An isoleucine on a strand of acyl-coenzyme A thioesterase THEM4, from a Dehalococcoidia bacterium, marked the spot where CDR2 and CDR3 of the starting nanobody met on the target. The structures and binding effects described here were all predicted, and none was measured.

Target sequence: MARRRLTRDDLAVETCCFVCDPANEDGLHIEFFLDEEAGRVLAEYTPTSAHEGAPGVIHGGVVGAILDDAMAWAVNVLSGSFGLTRRGEIEYSRIVRPGEPYTVTAWISEIGQHRAATVAELHDAEEHLCCATKAEFSLISHEEARLAFERRTAAGGE

Starting nanobody: EVQLVESGGGVVQPGRSLRLSCAASGFTFSDYVMHWVRQAPGKGLEWIGNILPTGYTHYNPSLKSLVTISRDDSTNTLYLQMNSLRAEDTAIYYCARSKNVVLPSQLHGLDSWGKGTLVTVSS

Here is the predicted structure of the unmutated complex.
Amino acid sequence: MARRRLTRDDLAVETCCFVCDPANEDGLHIEFFLDEEAGRVLAEYTPTSAHEGAPGVIHGGVVGAILDDAMAWAVNVLSGSFGLTRRGEIEYSRIVRPGEPYTVTAWISEIGQHRAATVAELHDAEEHLCCATKAEFSLISHEEARLAFERRTAAGGE
Amino acid sequence: EVQLVESGGGVVQPGRSLRLSCAASGFTFSDYVMHWVRQAPGKGLEWIGNILPTGYTHYNPSLKSLVTISRDDSTNTLYLQMNSLRAEDTAIYYCARSKNVVLPSQLHGLDSWGKGTLVTVSS
Repeated sequence: MARRRLTRDDLAVETCCFVCDPANEDGLHIEFFLDEEAGRVLAEYTPTSAHEGAPGVIHGGVVGAILDDAMAWAVNVLSGSFGLTRRGEIEYSRIVRPGEPYTVTAWISEIGQHRAATVAELHDAEEHLCCATKAEFSLISHEEARLAFERRTAAGGE
Repeated sequence: EVQLVESGGGVVQPGRSLRLSCAASGFTFSDYVMHWVRQAPGKGLEWIGNILPTGYTHYNPSLKSLVTISRDDSTNTLYLQMNSLRAEDTAIYYCARSKNVVLPSQLHGLDSWGKGTLVTVSS
């Protein structure tokens, strides 16, 4: 499959994203790709024990963050708009375990002028569905996002 | 009743440009992803590209440098600008709509189609 790696150059605003920004020293450093033919965002995720909630089980919030970021990538690169998560729901069908490889897929299921509905899924190495999410994003233009979210140059100052 | 009516087709010489129009009625045009698709004689359907309600466009990579899609939501009109036309661009050109983001190999998501307009590129 032809796929393109997604990087900071694909973003309208500078970010320190916990999930994907390679410069966030405390982050997960998930690499996302776009399958342009299928219109899907893809990632591979092999959790470590540092990502656990209960022993031997990856924290549901960590999985949720990865799926949310995958859907946000789909919105950003496929709609040409900056998306903010408005609501979402996640169904956990199978336990996610440290040391095992998983695949992430996300896409836009419906798009309007100001909202996008999205789906993301996590599958194990045998292609069993482990987690699925549906979400709604509010859309703003990249210009509006730059005006709203540009980082300030000095902490605490005017 | 949903209607999509293409116009602007005809005979055109190689190397020339042509703009096609698609007049939409019977639905809220600004809420839909709009698409252009073509079918050359004896060939299958070829997706050209789309334009989202946000104004963002996607193009078939093989056609990206040759076409521009635009929309005017105030007149419910979709446009296809084609440049540097070649004999291989001879086809029936259709407009279509969808609610989802449909990219090159996913024509099944197009829920309403126009009847098409013929473009013939010949000297």

Numbering runs sequentially along each chain and follows no antibody scheme. The isoleucine was target I111. CDR2 lay between it and the target helix ending at L78 and S79, while CDR3 reached past it toward the target loop at E37.

## K99G

Swapping K99 in CDR3 for glycine was computed to be highly unfavorable. The lysine had rested against target E110, with a main-chain hydrogen bond to I111, and the variant had no reliable pose. Glycine can still make that bond, so lost side-chain contact or added flexibility was the likelier cause.

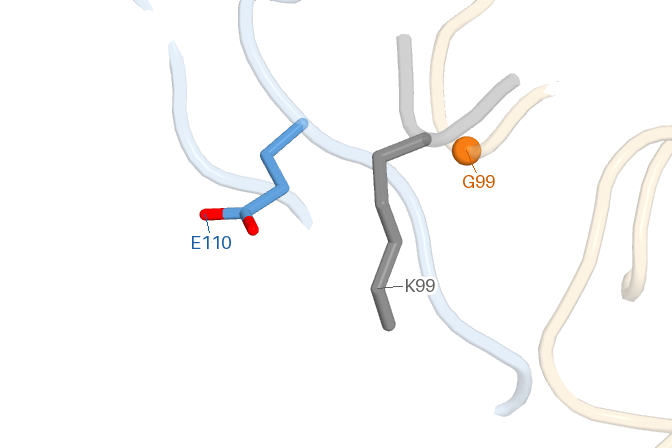
K99G beside target E110, with the old side chain gray, the new residue orange and the target blue. Throughout, dashed lines are the polar contacts of just the one model drawn; the description keeps to bonds found in a majority of the models.

## T54L

Predicted affinity fell sharply with T54L in CDR2. The threonine had hydrogen-bonded to the backbone of target S79, and with leucine the nanobody could not be placed confidently. A larger side chain with no hydroxyl probably suited this polar contact poorly.

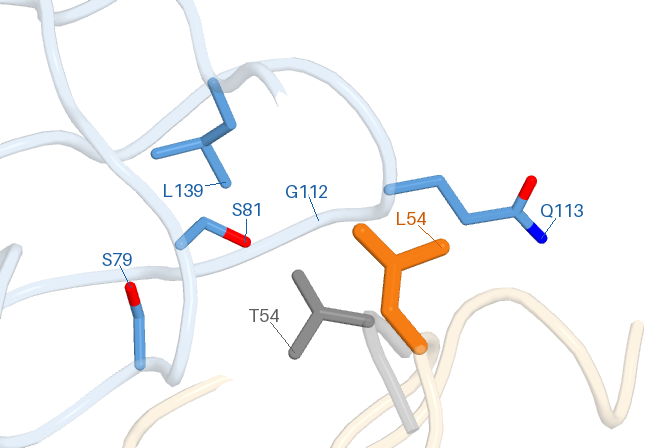
T54L among target S79, S81, G112, Q113 and L139.

## Y56S

The Y56S variant was expected to be a weaker binder. The CDR2 tyrosine had covered target L78, S79 and G80 at the end of the helix. Serine only grazed them, apparently too short to replace the ring.

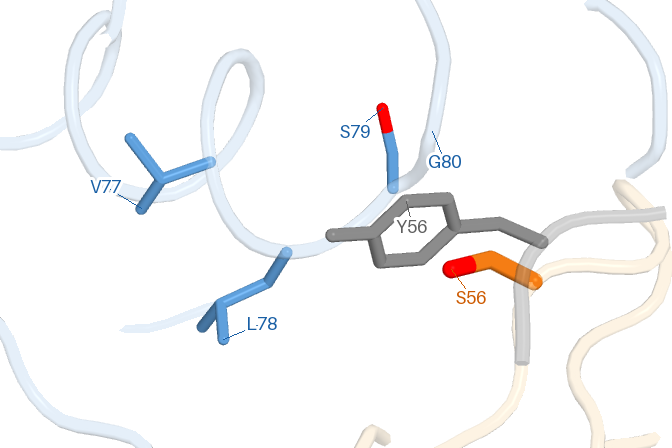
Y56S with target V77 through G80.

## L52G

Computed binding went down steeply with L52G. This CDR2 leucine had bridged target S79 and I111, and no dependable pose emerged without it. Glycine presumably left a gap between helix and strand.

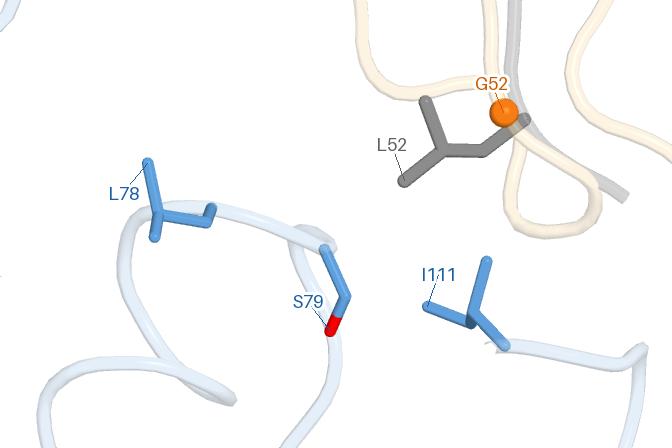
L52G near target L78, S79 and I111.

## Y56R and H108K

Together, Y56R and H108K left predicted affinity about level and were not kept. Arginine gave up the tyrosine's contact with target L78 but still lay against S79 and G80, and it hydrogen-bonded to the V77 backbone, plausibly an even trade. Binder position 108, in CDR3, made no lasting contact as either residue.

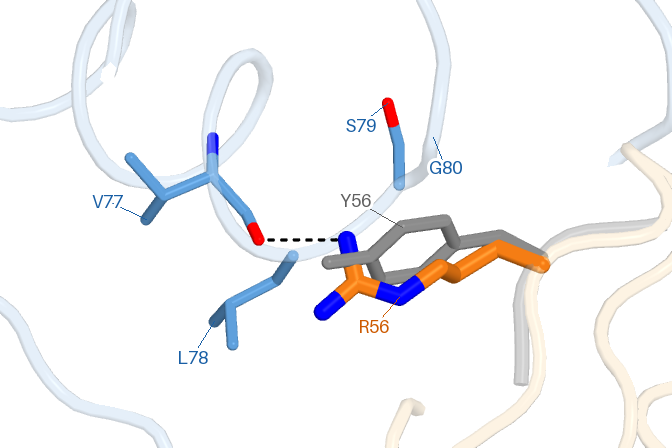
Y56R with target V77 through G80.

## V101L

The CDR3 swap V101L was computed to be roughly neutral, so valine stayed. It had touched target I108 and I111, whereas leucine reached L78, seemingly exchanging one hydrophobic patch for another.

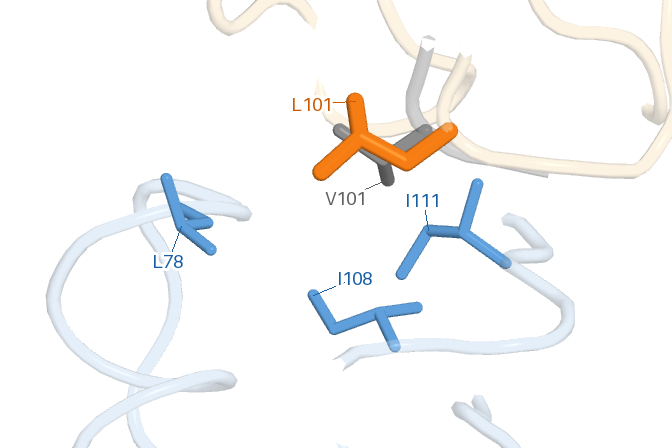
V101L among target L78, I108 and I111.

## Y56Q and K99V

The modelled interface deteriorated when Y56Q was paired with K99V. The swaps removed both the ring on the target helix and the lysine beside target E110. With no trustworthy pose, and neither swap tried alone, the loss could not be apportioned.

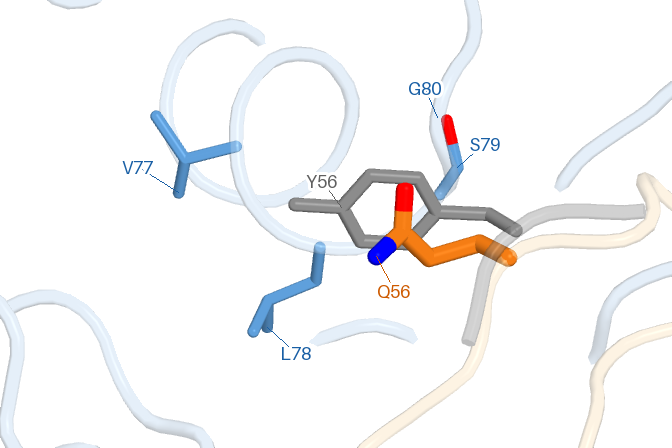
Y56Q with target V77 through G80.

## Q106N

Computed binding hardly moved with Q106N in CDR3, and the starting design remained the current lead. Glutamine had only brushed target A38, and the shorter asparagine had no stable partner. Binder S105 gained packing and backbone hydrogen bonds with target E37, without evident net benefit.

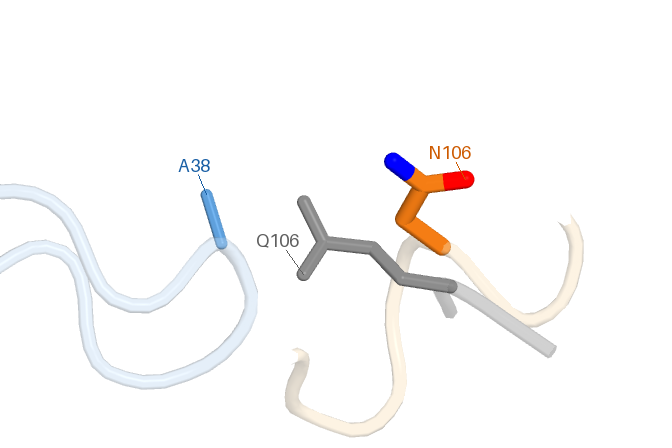
Q106N beside target A38.

## N100G

Predicted affinity rose with N100G, which became the current lead. The CDR3 asparagine had skimmed target I108, S109 and E110, whereas glycine formed a main-chain hydrogen bond with S109. Binder V101 and S105 gained similar bonds to target I108 and E37, respectively. Binder T54 also met target Q113, although V101 left target I111. Removing the side chain probably let the loop lie close enough to pair with the target strand.

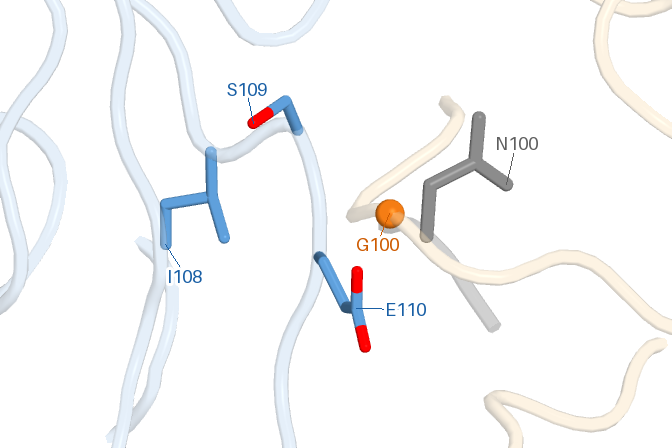
N100G along target I108, S109 and E110.

## P104R and Q106L

Adding P104R and Q106L in CDR3 was computed to be favorable, and both were carried forward. Proline had simply leaned on target E37. Arginine kept that contact and added a salt bridge and a main-chain hydrogen bond, consistent with its positive charge and the backbone NH that proline lacks.

In the current lead, Q106 had touched target A38 and hydrogen-bonded to R40; leucine rested against both. Binder L103 gained contact with target A38, while K99 lost a salt bridge to target E110. This variant alone could not separate the two swaps.

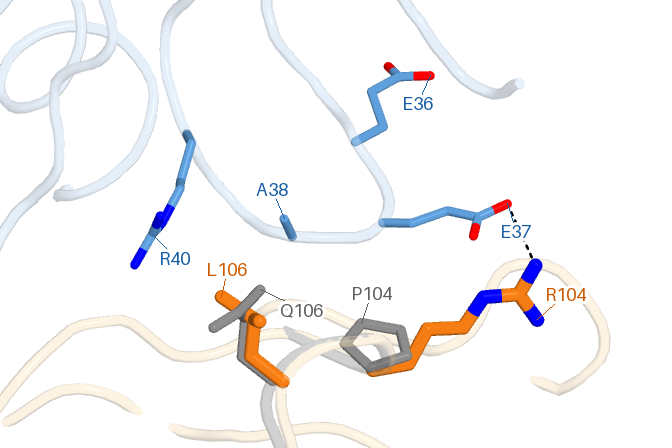
P104R and Q106L with target E36, E37, A38 and R40.

## V101F and L103V

With V101F and L103V, the modelled interface deteriorated badly. Phenylalanine spread across target G39, L78 and I108 but lost the backbone bond to I108, and position 103 shifted from target A38 and G39 to E37 and A38. Binder G100, R104 and S105 also lost their main-chain bonds to the target, suggesting that CDR3 had been pushed out of alignment.

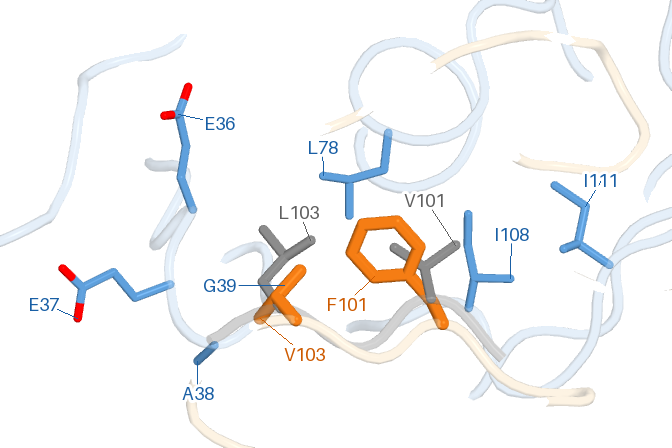
V101F and L103V with target E36 through G39, L78, I108 and I111.

## L103V

On its own, L103V was expected to give a much weaker binder. Valine again touched target E37 and A38 in place of A38 and G39. This swap thus sufficed for a large loss, even without the broken bonds of the previous variant. Branching next to the backbone may have fitted poorly against the target loop.

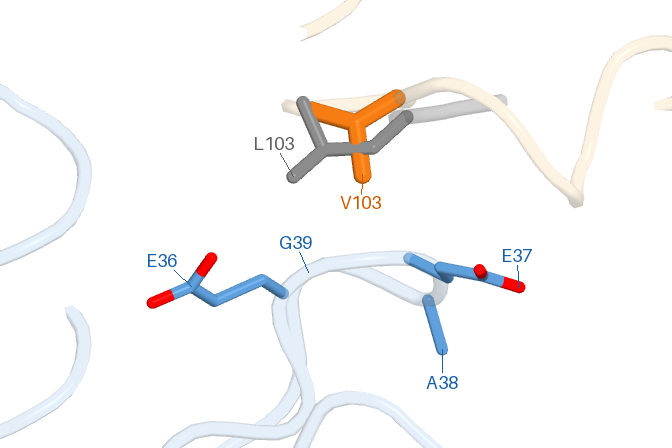
L103V against target E36 through G39.

## L103G

Computed binding went down with L103G. Glycine lost the leucine's packing on target A38 and G39 but made a main-chain bond to A38, while binder V101 picked up target L78. That partial compensation may explain why having no side chain cost less than having valine.

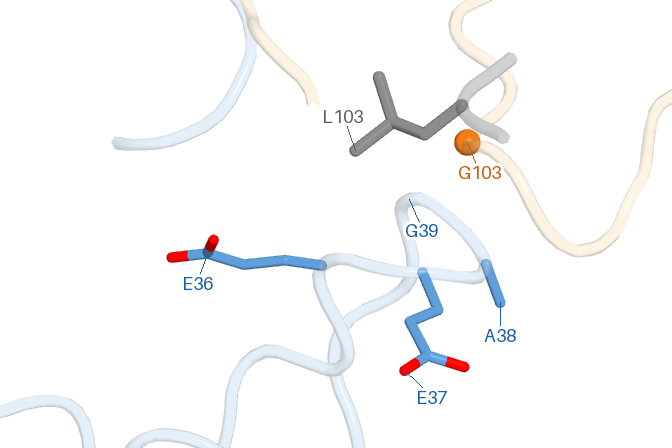
L103G against target E36 through G39.

## L52D and P53L

The CDR2 pair L52D and P53L was computed to be strongly unfavorable. Leucine had contacted target S79 and I111, and proline had lain along I111, G112 and Q113. The variant's placement was uncertain. A charge beside the isoleucine, the loss of proline's rigidity, or both could have been responsible.

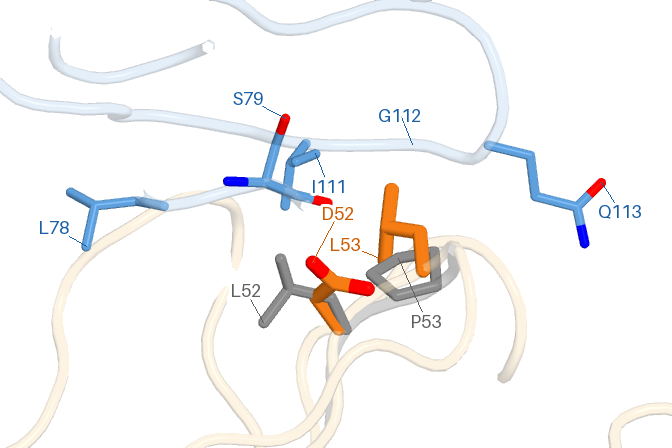
L52D and P53L laid onto the earlier design's pose, with target L78, S79 and I111 through Q113.

## G109Q

The modelled interface improved with G109Q in CDR3, making this variant the current lead. Glycine had no persistent target contact, and glutamine only just reached target R40, but the salt bridge between binder K99 and target E110 returned. The slight direct contact hardly explained the gain, so an indirect effect on loop shape seemed possible.

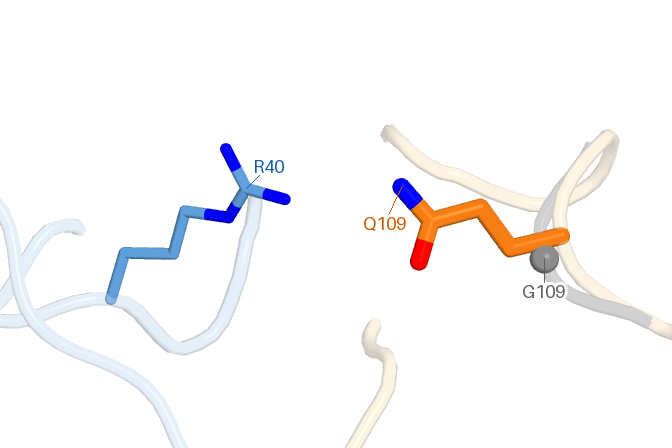
G109Q near target R40.

## R104P

Predicted affinity dropped a long way with the reversion R104P. Proline still touched target E37, but the salt bridge and main-chain bond were gone. This isolated the value of arginine in the current lead, without showing whether charge or backbone mattered more.

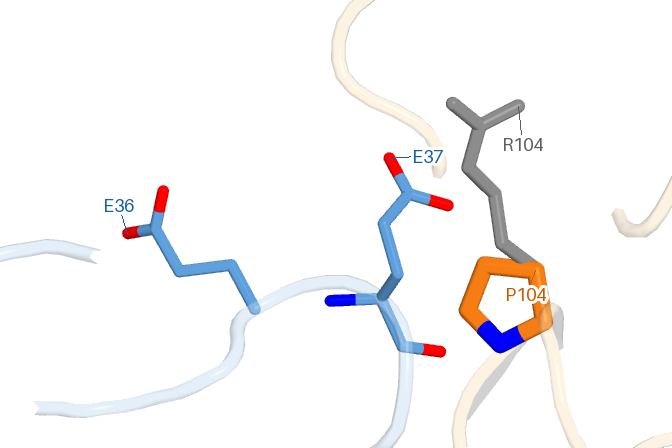
R104P beside target E36 and E37.

## G100Y

The G100Y variant was expected to bind far more weakly. Tyrosine lay against target S109 in place of glycine's backbone bond. Binder K99 also lost its main-chain bond to target I111, although V101 regained contact there. As with the original asparagine, a side chain here appeared to obstruct strand pairing.

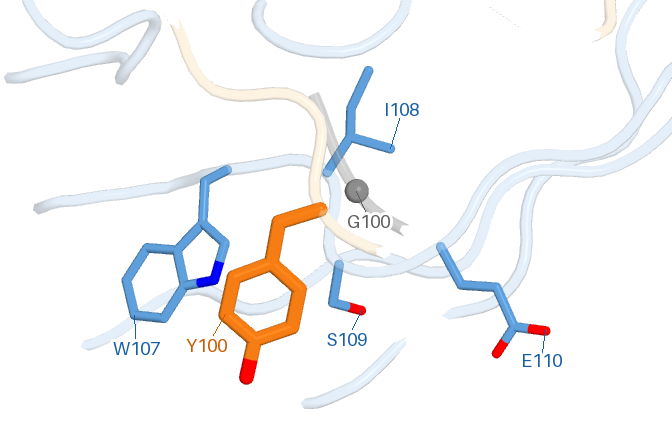
G100Y along target W107 through E110.

## What the target wants

The best design carried N100G, P104R, Q106L and G109Q, and was predicted to bind far better than the start.

Final nanobody: EVQLVESGGGVVQPGRSLRLSCAASGFTFSDYVMHWVRQAPGKGLEWIGNILPTGYTHYNPSLKSLVTISRDDSTNTLYLQMNSLRAEDTAIYYCARSKGVVLRSLLHQLDSWGKGTLVTVSS

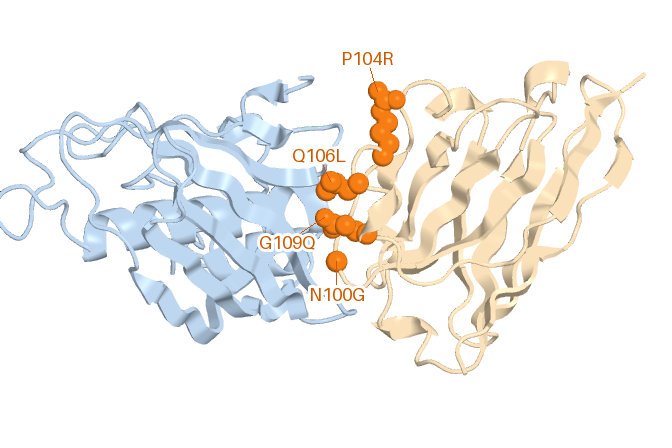
The final complex, with the target pale blue, the binder pale orange and side chains that differ from the start as orange spheres.

The predictions favored a CDR3 whose backbone paired with target I108, S109 and I111 and then with E37 and A38. On the binder, that went with lysine at 99 beside target E110, glycine at 100, valine at 101, leucine at 103, arginine at 104 facing target E37, and serine at 105. Leucine at 101 was tolerated in the starting design. Glutamine at 109 helped, perhaps indirectly, while leucine at 106 was never tested alone.

In CDR2, the predictions favored keeping the nonpolar L52 and P53 against target I111, T54 and H58 hydrogen-bonded to the backbone at the helix end, and a long side chain such as tyrosine or arginine at 56. They disfavored glycine at 52, 99 or 103, leucine at 54, serine at 56, bulk at 100, valine at 103 and proline at 104.